Client: The target is the bacterial S-adenosylmethionine decarboxylase proenzyme: MNQRPLTSHHLSGIVPLQESIKKMGAAELTCLLKEAVKQSGLDVMADVAVDFAPHGASAVVVLKESHAAVHIWPEHESATIDIHVCDYMSDNLSKARLLAQALSQSLSGHSRQEHCRWNELTMQ

My starting antibody Fv, numbered sequentially along its heavy (H:) and light (L:) chains, is: VH: QVQLQETGGGLVQPGASMKLSCKASGFSFYSYRVYWVRQRPGQGLEWVAWILNSSDNGDYNDKVKGRATITRDTSSNTAYLQMSSLTSEDTAVYYCARFTSDGTYWGQGTTVTVSS VL: DIVLTQTPLTLPVSPGQRATISCRASQSYSGLLSKLIQWYQQKPGQPPKLLVYWLSKLASGVPARFSGSGSGTDFTLTIHPVEPEDFATYFCQQLAASPNTFGGGTKLEIK

Structure prediction before any mutation:
Amino acid sequence: MNQRPLTSHHLSGIVPLQESIKKMGAAELTCLLKEAVKQSGLDVMADVAVDFAPHGASAVVVLKESHAAVHIWPEHESATIDIHVCDYMSDNLSKARLLAQALSQSLSGHSRQEHCRWNELTMQ
Amino acid sequence: QVQLQETGGGLVQPGASMKLSCKASGFSFYSYRVYWVRQRPGQGLEWVAWILNSSDNGDYNDKVKGRATITRDTSSNTAYLQMSSLTSEDTAVYYCARFTSDGTYWGQGTTVTVSS
Amino acid sequence: DIVLTQTPLTLPVSPGQRATISCRASQSYSGLLSKLIQWYQQKPGQPPKLLVYWLSKLASGVPARFSGSGSGTDFTLTIHPVEPEDFATYFCQQLAASPNTFGGGTKLEIK
């Protein structure tokens, strides 16, 4: 039986913010991120978040196989998103794509293919 | 254990000022907003103001903007709400609260009564 | 600001019955934002106590007779069976938009 090589998937996105989201705080952003991760079939292990003055927030979660982060930039009317998952015993790219879609829909009201900018990188 | 305790309530005359305190203990060093939320007699909950635990920046409900100031003293881990030009519509129980992704924490409240 | 309208304002029930409390938001939410609804119980002279977070998840120590549900703009808290200690006022809260506004409350009263 051949051991699977280490593969990492990186999805980086910039999504527009709905008006109602621009002042979202770190606690609410963390809740949103955790639920999106869970819905995507990934497991949250830990989280950290910070509110910024005068506005903006960041939330980061540690996943069993890496991490996901969301940053709110109200002055740019945008959020930046980084999703990093590794294939350990299963294919996690499809789960990362579900997470990207859930975050795009929730933060912007659009699918990731509409008004959102996403890049994917896979490394071995 | 996270605990919040409000003080500074009491009877005040219309047109006077008040300063409420919220002393916190058991906080993580990560910053979340601290909210002031009030409840008028027989009514629901209404946010008043919030401040970042790590700074003096915050925001205010339009009903109190211009006559309210929220601040904090990091050395005592205490947040303050000052309000001036008080009216009977400011009569309420004032709570401080902290919302996190894993829970919500409320103080016991302090009652402010504005009457002549 | 998002307005949350609770109905009914007062709900008389007897112990053992089912209580259903409604919360309607003034606008709908995209995607997972619709799950950012919380429910609190408040007894006289006490601060609010979290019962339900994330639409349907029970806070620690909350008995299984409480449940939350909803979609779009319409959310409910259900208590079944109602116990004597459940007579209190219940509030919904939305976390989808700042400020995180509360509903006006529903008082659960003994019939």

Consultant: The structures and outcomes I describe are computed predictions, plausible but unconfirmed by measurement.

Client: Is H:S55D a favourable mutation for binding?

Consultant: No, it is predicted to be strongly unfavourable. H:Ser55, in CDR-H2, only grazes the target's Ala53, and with aspartate the complex has no reliable pose. A charge may be costly beside that nonpolar loop residue, though so faint a contact hardly explains the size of the loss.

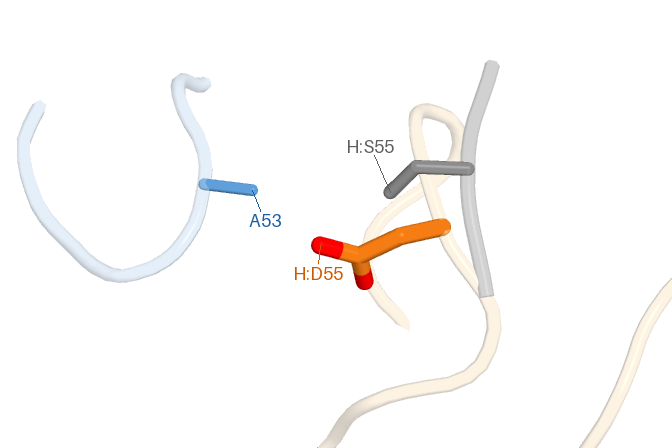
H:S55D beside the target's Ala53, with the old side chain gray, the new one orange and target residues blue. Each close-up shows one of several predicted models, with close polar atoms joined by dashes; the description keeps to bonds found in a majority of the models.

Client: What is the expected outcome of H:N57Q with H:D59V?

Consultant: Probably much weaker binding. In CDR-H2, H:Asn57 brushes the target's Ala53, while H:Asp59 forms a salt bridge with its Lys23. The mutant has no dependable placement. Valine cannot pair with lysine's charge, which is a plausible cause, but the two mutations are not separated.

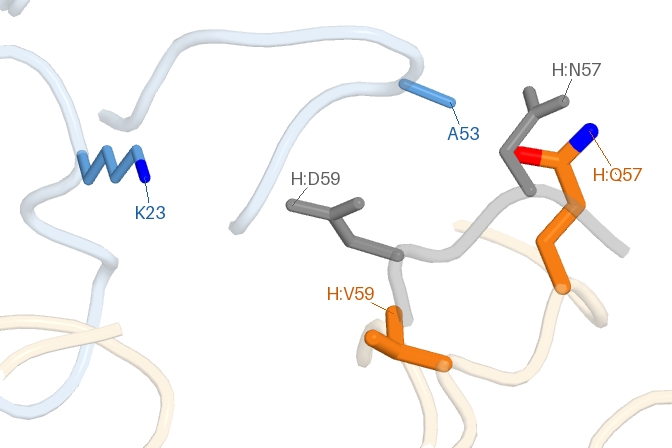
H:N57Q and H:D59V with the target's Lys23 and Ala53.

Client: I only have budget for improvements. Does L:L32S with L:L33F qualify?

Consultant: It doesn't; predicted binding falls sharply. Both leucines are in CDR-L1. L:Leu32 lies against the target's helical Glu35 and Ala36 and makes a backbone hydrogen bond to its Ser106. L:Leu33 nestles against the target's Ile21, Leu32 and Ser106. No convincing pose remains, perhaps because serine removes nonpolar surface, phenylalanine adds bulk, or both.

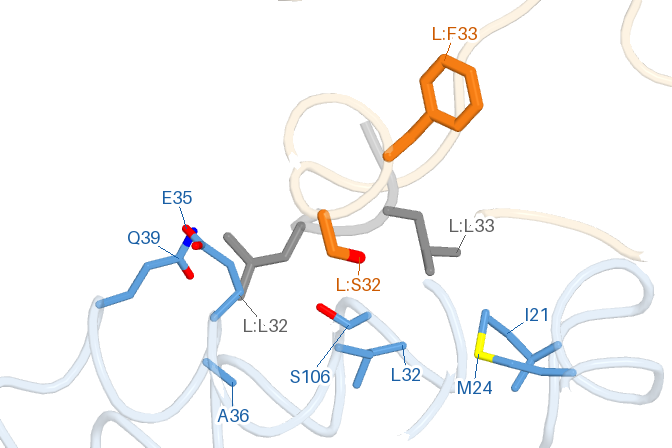
L:L32S and L:L33F among target residues including Ile21, Leu32, Glu35, Ala36 and Ser106.

Client: Would H:R33Y be favourable?

Consultant: No, the prediction is very unfavourable. H:Arg33, in CDR-H1, rests against the target's Asp51, forms a salt bridge with it, and hydrogen-bonds to the backbone of the target's Lys23. Tyrosine has neither the positive charge nor the flexible reach, which probably explains why this design finds no settled pose.

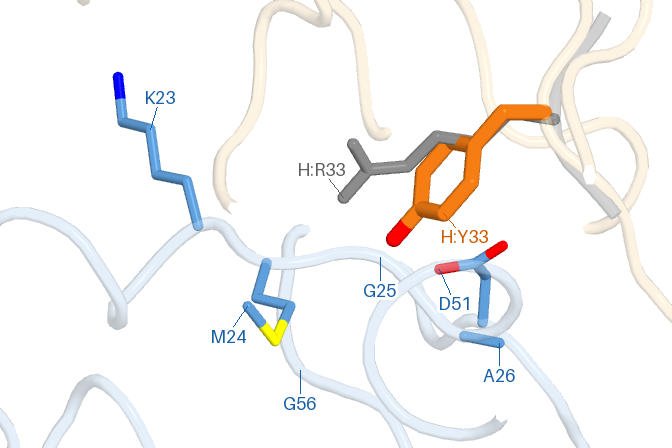
H:R33Y, laid onto the earlier design's pose, near target residues including Lys23 and Asp51.

Client: What should I expect from H:T100G with L:L32M?

Consultant: Probably a large loss of binding. H:Thr100, in CDR-H3, just reaches the target's Ala27, and L:Leu32 has the helical contacts I described. The mutant's placement is uncertain. Glycine could loosen the loop, and methionine could fit less snugly than leucine, but I cannot apportion the blame.

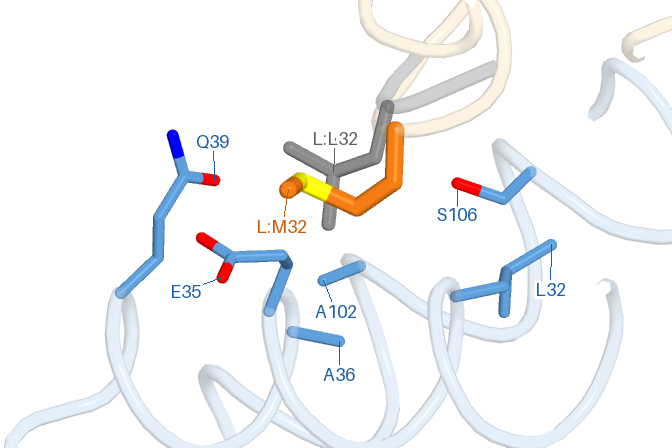
L:L32M among target residues including Glu35, Ala36, Gln39 and Ser106.

Client: Does L:L32I alone earn a place in my budget?

Consultant: It doesn't; modelled binding drops steeply, with no trustworthy pose. Isoleucine is as large and greasy as leucine but branches closer to the backbone. I infer that shape matters where this residue meets the target's Glu35, Ala36 and Ser106.

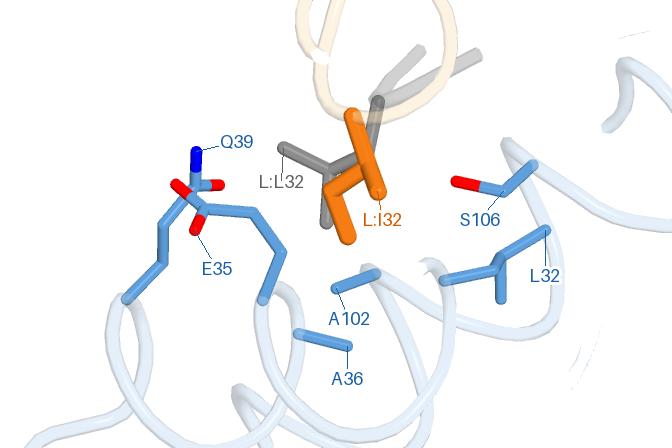
L:L32I with surrounding target residues, including Glu35, Ala36 and Ser106.

Client: Is L:L33F favourable by itself?

Consultant: No, it is predicted to be highly unfavourable, even with L:Leu32 intact. The complex again lacks a credible pose. The spot that leucine occupies between the target's Ile21, Leu32 and Ser106 may not accommodate a rigid aromatic ring.

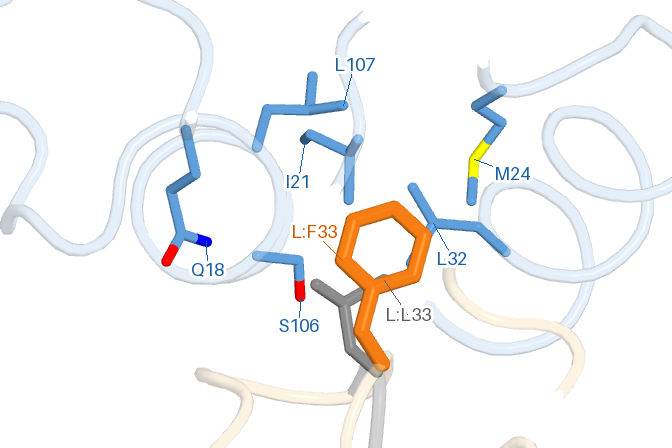
L:L33F among target residues including Ile21, Leu32 and Ser106.

Client: What is the likely result of L:L32Q?

Consultant: Probably greatly diminished binding. Glutamine puts a polar amide where leucine leans on the target's Glu35 and Ala36, and no clear pose emerges. Since isoleucine also fares badly, polarity is unlikely to be the whole story; leucine's particular shape seems to count. The starting sequence remains the working design.

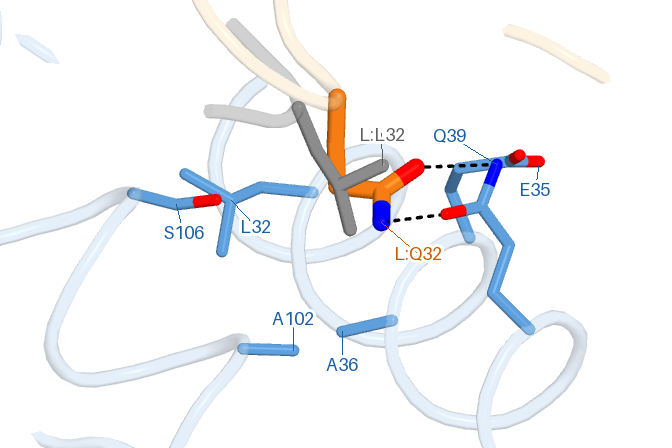
L:L32Q near target residues including Glu35, Ala36 and Ser106.

Client: Does H:F99R qualify as an improvement?

Consultant: It qualifies; predicted binding goes up. H:Phe99, in CDR-H3, scarcely meets the target's Ala27. Arginine settles against that alanine and forms a salt bridge with the neighbouring Glu28 on the same helix. Its long chain and charged tip appear to suit this pairing of a small nonpolar residue and an acid. This becomes the working design.

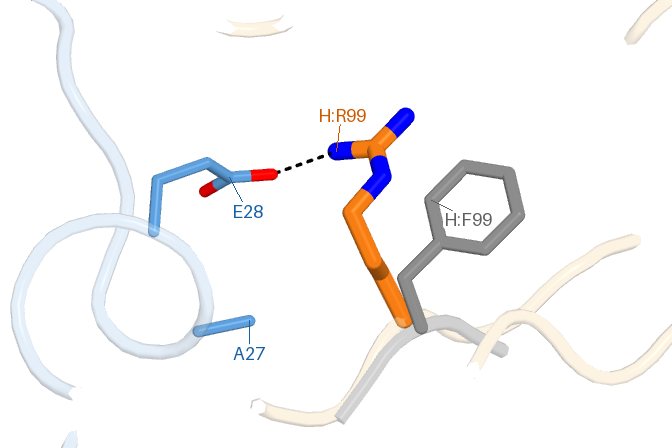
H:F99R with the target's Ala27 and Glu28.

Client: On that background, is H:Y30T favourable?

Consultant: No, it is predicted to be unfavourable. H:Tyr30, in CDR-H1, covers Val48 and Val50 on a target strand, whereas threonine keeps no steady contact. Next door, H:Ser31 also loses its hydrogen bond to the backbone of the target's Asp51. Threonine is probably too short to reach the valines, so the working design keeps tyrosine.

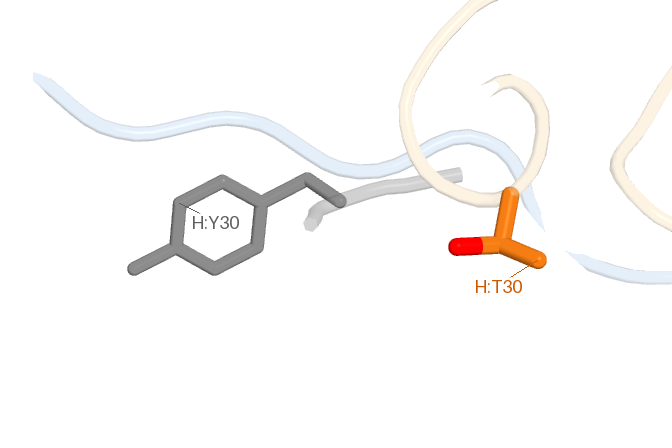
H:Y30T, with the old binder laid onto the new pose and no target residue close enough to be drawn.

Client: What outcome do you expect for L:Y29T with L:A96Y?

Consultant: Probably unchanged binding. In CDR-L1, L:Tyr29 rests on the target's Ser20, while threonine only skims its Gln18. In CDR-L3, L:Ala96 grazes the target's Ser20, Ile21 and Met24, and tyrosine grazes just Ser20 and Ile21.

Elsewhere, H:Ser101 and L:Leu36 gain contact with the target's Cys31, and L:Leu32 with its Gln39, but L:Ser98 leaves its Lys23. These shifts may cancel out. Neither mutation is carried forward.

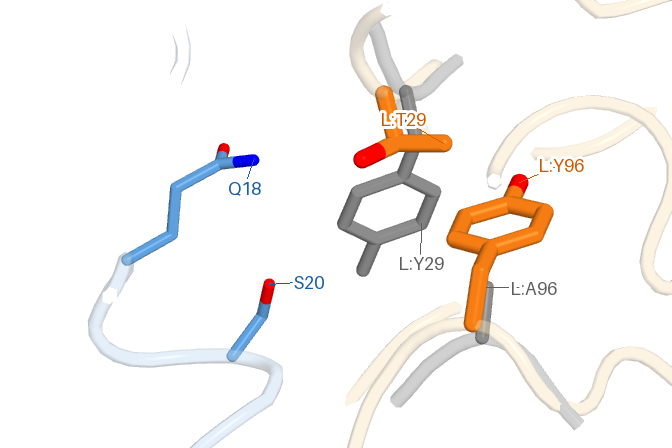
L:Y29T and L:A96Y near the target's Gln18 and Ser20.

Client: Is L:L33S with L:A97Y worth my budget?

Consultant: It isn't; expected binding goes down heavily, and the pose becomes unreliable. Serine gives up L:Leu33's nonpolar fit against the target's Ile21 and Leu32. Tyrosine may crowd the target's Ser20, where L:Ala97 of CDR-L3 sits. Either could be responsible.

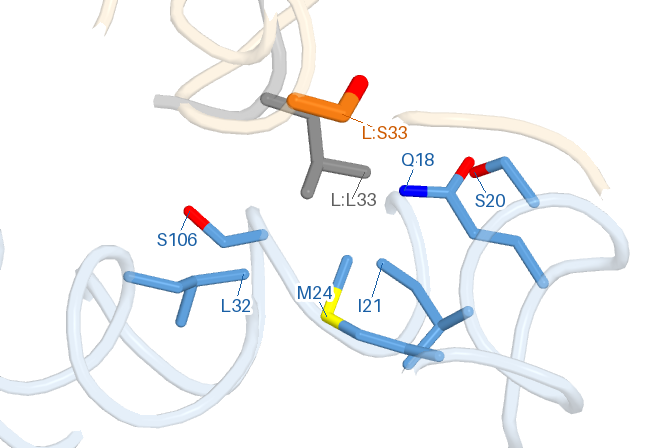
L:L33S among target residues including Ser20, Ile21, Leu32 and Ser106.

Client: Would H:S31N be a favourable change?

Consultant: It is predicted to be neutral. H:Ser31 touches the target's Val50 and hydrogen-bonds to the backbone of its Asp51 through both side chain and main chain. Asparagine retains only the main-chain bond, which needs no particular side chain. H:Ser101 gains a hydrogen bond to the target's Lys34, possibly compensating. The working design keeps serine.

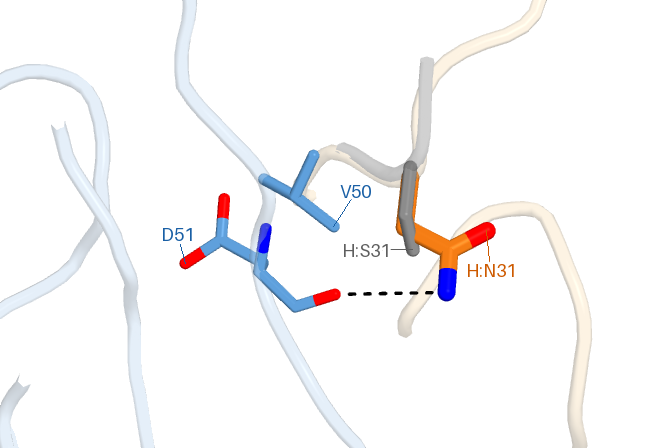
H:S31N with the target's Val50 and Asp51.

Client: What is the expected outcome of L:Y29F with L:A96G?

Consultant: Probably improved binding. Phenylalanine gives up L:Tyr29's contact with the target's Ser20 and makes no steady replacement. Glycine still brushes the target's Ser20 and Ile21, but no longer its Met24.

The gains lie elsewhere: L:Ser30 meets the target's Ser106, L:Leu32 reaches its Gln39, and L:Lys35 forms a salt bridge with its Glu35, as in the starting design. L:Ser98 loses contact with the target's Lys23. Removing a hydroxyl and a methyl may let the light-chain loops reseat, though neither mutation can be credited alone. Both join the working design.

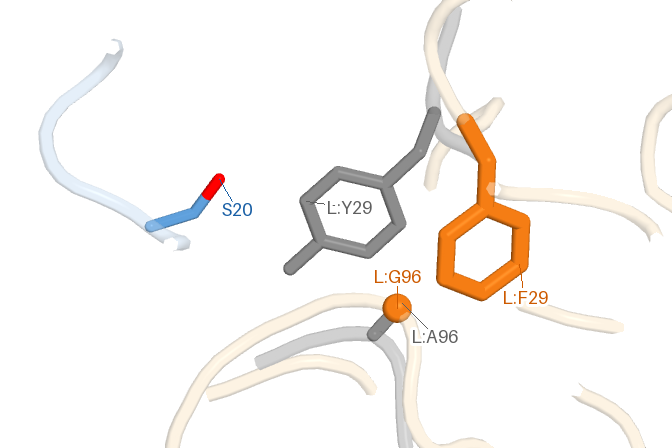
L:Y29F and L:A96G near the target's Ser20.

Client: Which design is best overall?

Consultant: The one combining H:F99R, L:Y29F and L:A96G. It is predicted to bind far better than the start, with a confidently modelled interface: VH: QVQLQETGGGLVQPGASMKLSCKASGFSFYSYRVYWVRQRPGQGLEWVAWILNSSDNGDYNDKVKGRATITRDTSSNTAYLQMSSLTSEDTAVYYCARRTSDGTYWGQGTTVTVSS VL: DIVLTQTPLTLPVSPGQRATISCRASQSFSGLLSKLIQWYQQKPGQPPKLLVYWLSKLASGVPARFSGSGSGTDFTLTIHPVEPEDFATYFCQQLGASPNTFGGGTKLEIK

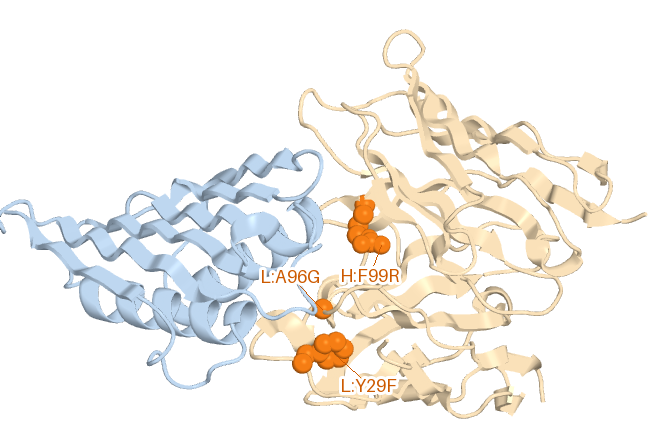
The whole final complex, with the target pale blue, the binder pale orange and side chains that differ from the start as orange spheres.

Client: So what does this target want from a binder?

Consultant: The predictions favour complementary charges: H:Arg33 for the target's Asp51, H:Arg99 for its Glu28, H:Asp59 for its Lys23 and L:Lys35 for its Glu35. Only the arginines are tested by single mutations.

They also favour closely fitting leucines, with L:Leu32 against the target's Glu35, Ala36 and Gln39, and L:Leu33 against its Leu32 and Ser106. H:Leu52, never varied, covers the target's Asp51 to Ala53. Tyrosine is preferred to threonine at H:30, although its valine contacts do not persist in the final model. H:31 accepts serine or asparagine, and L:29 and L:96 tolerate change, doing best as phenylalanine and glycine together.

The predictions argue against aspartate at H:55, trading away the salt bridges, and replacing either CDR-L1 leucine at L:32 or L:33, even with another hydrophobic residue.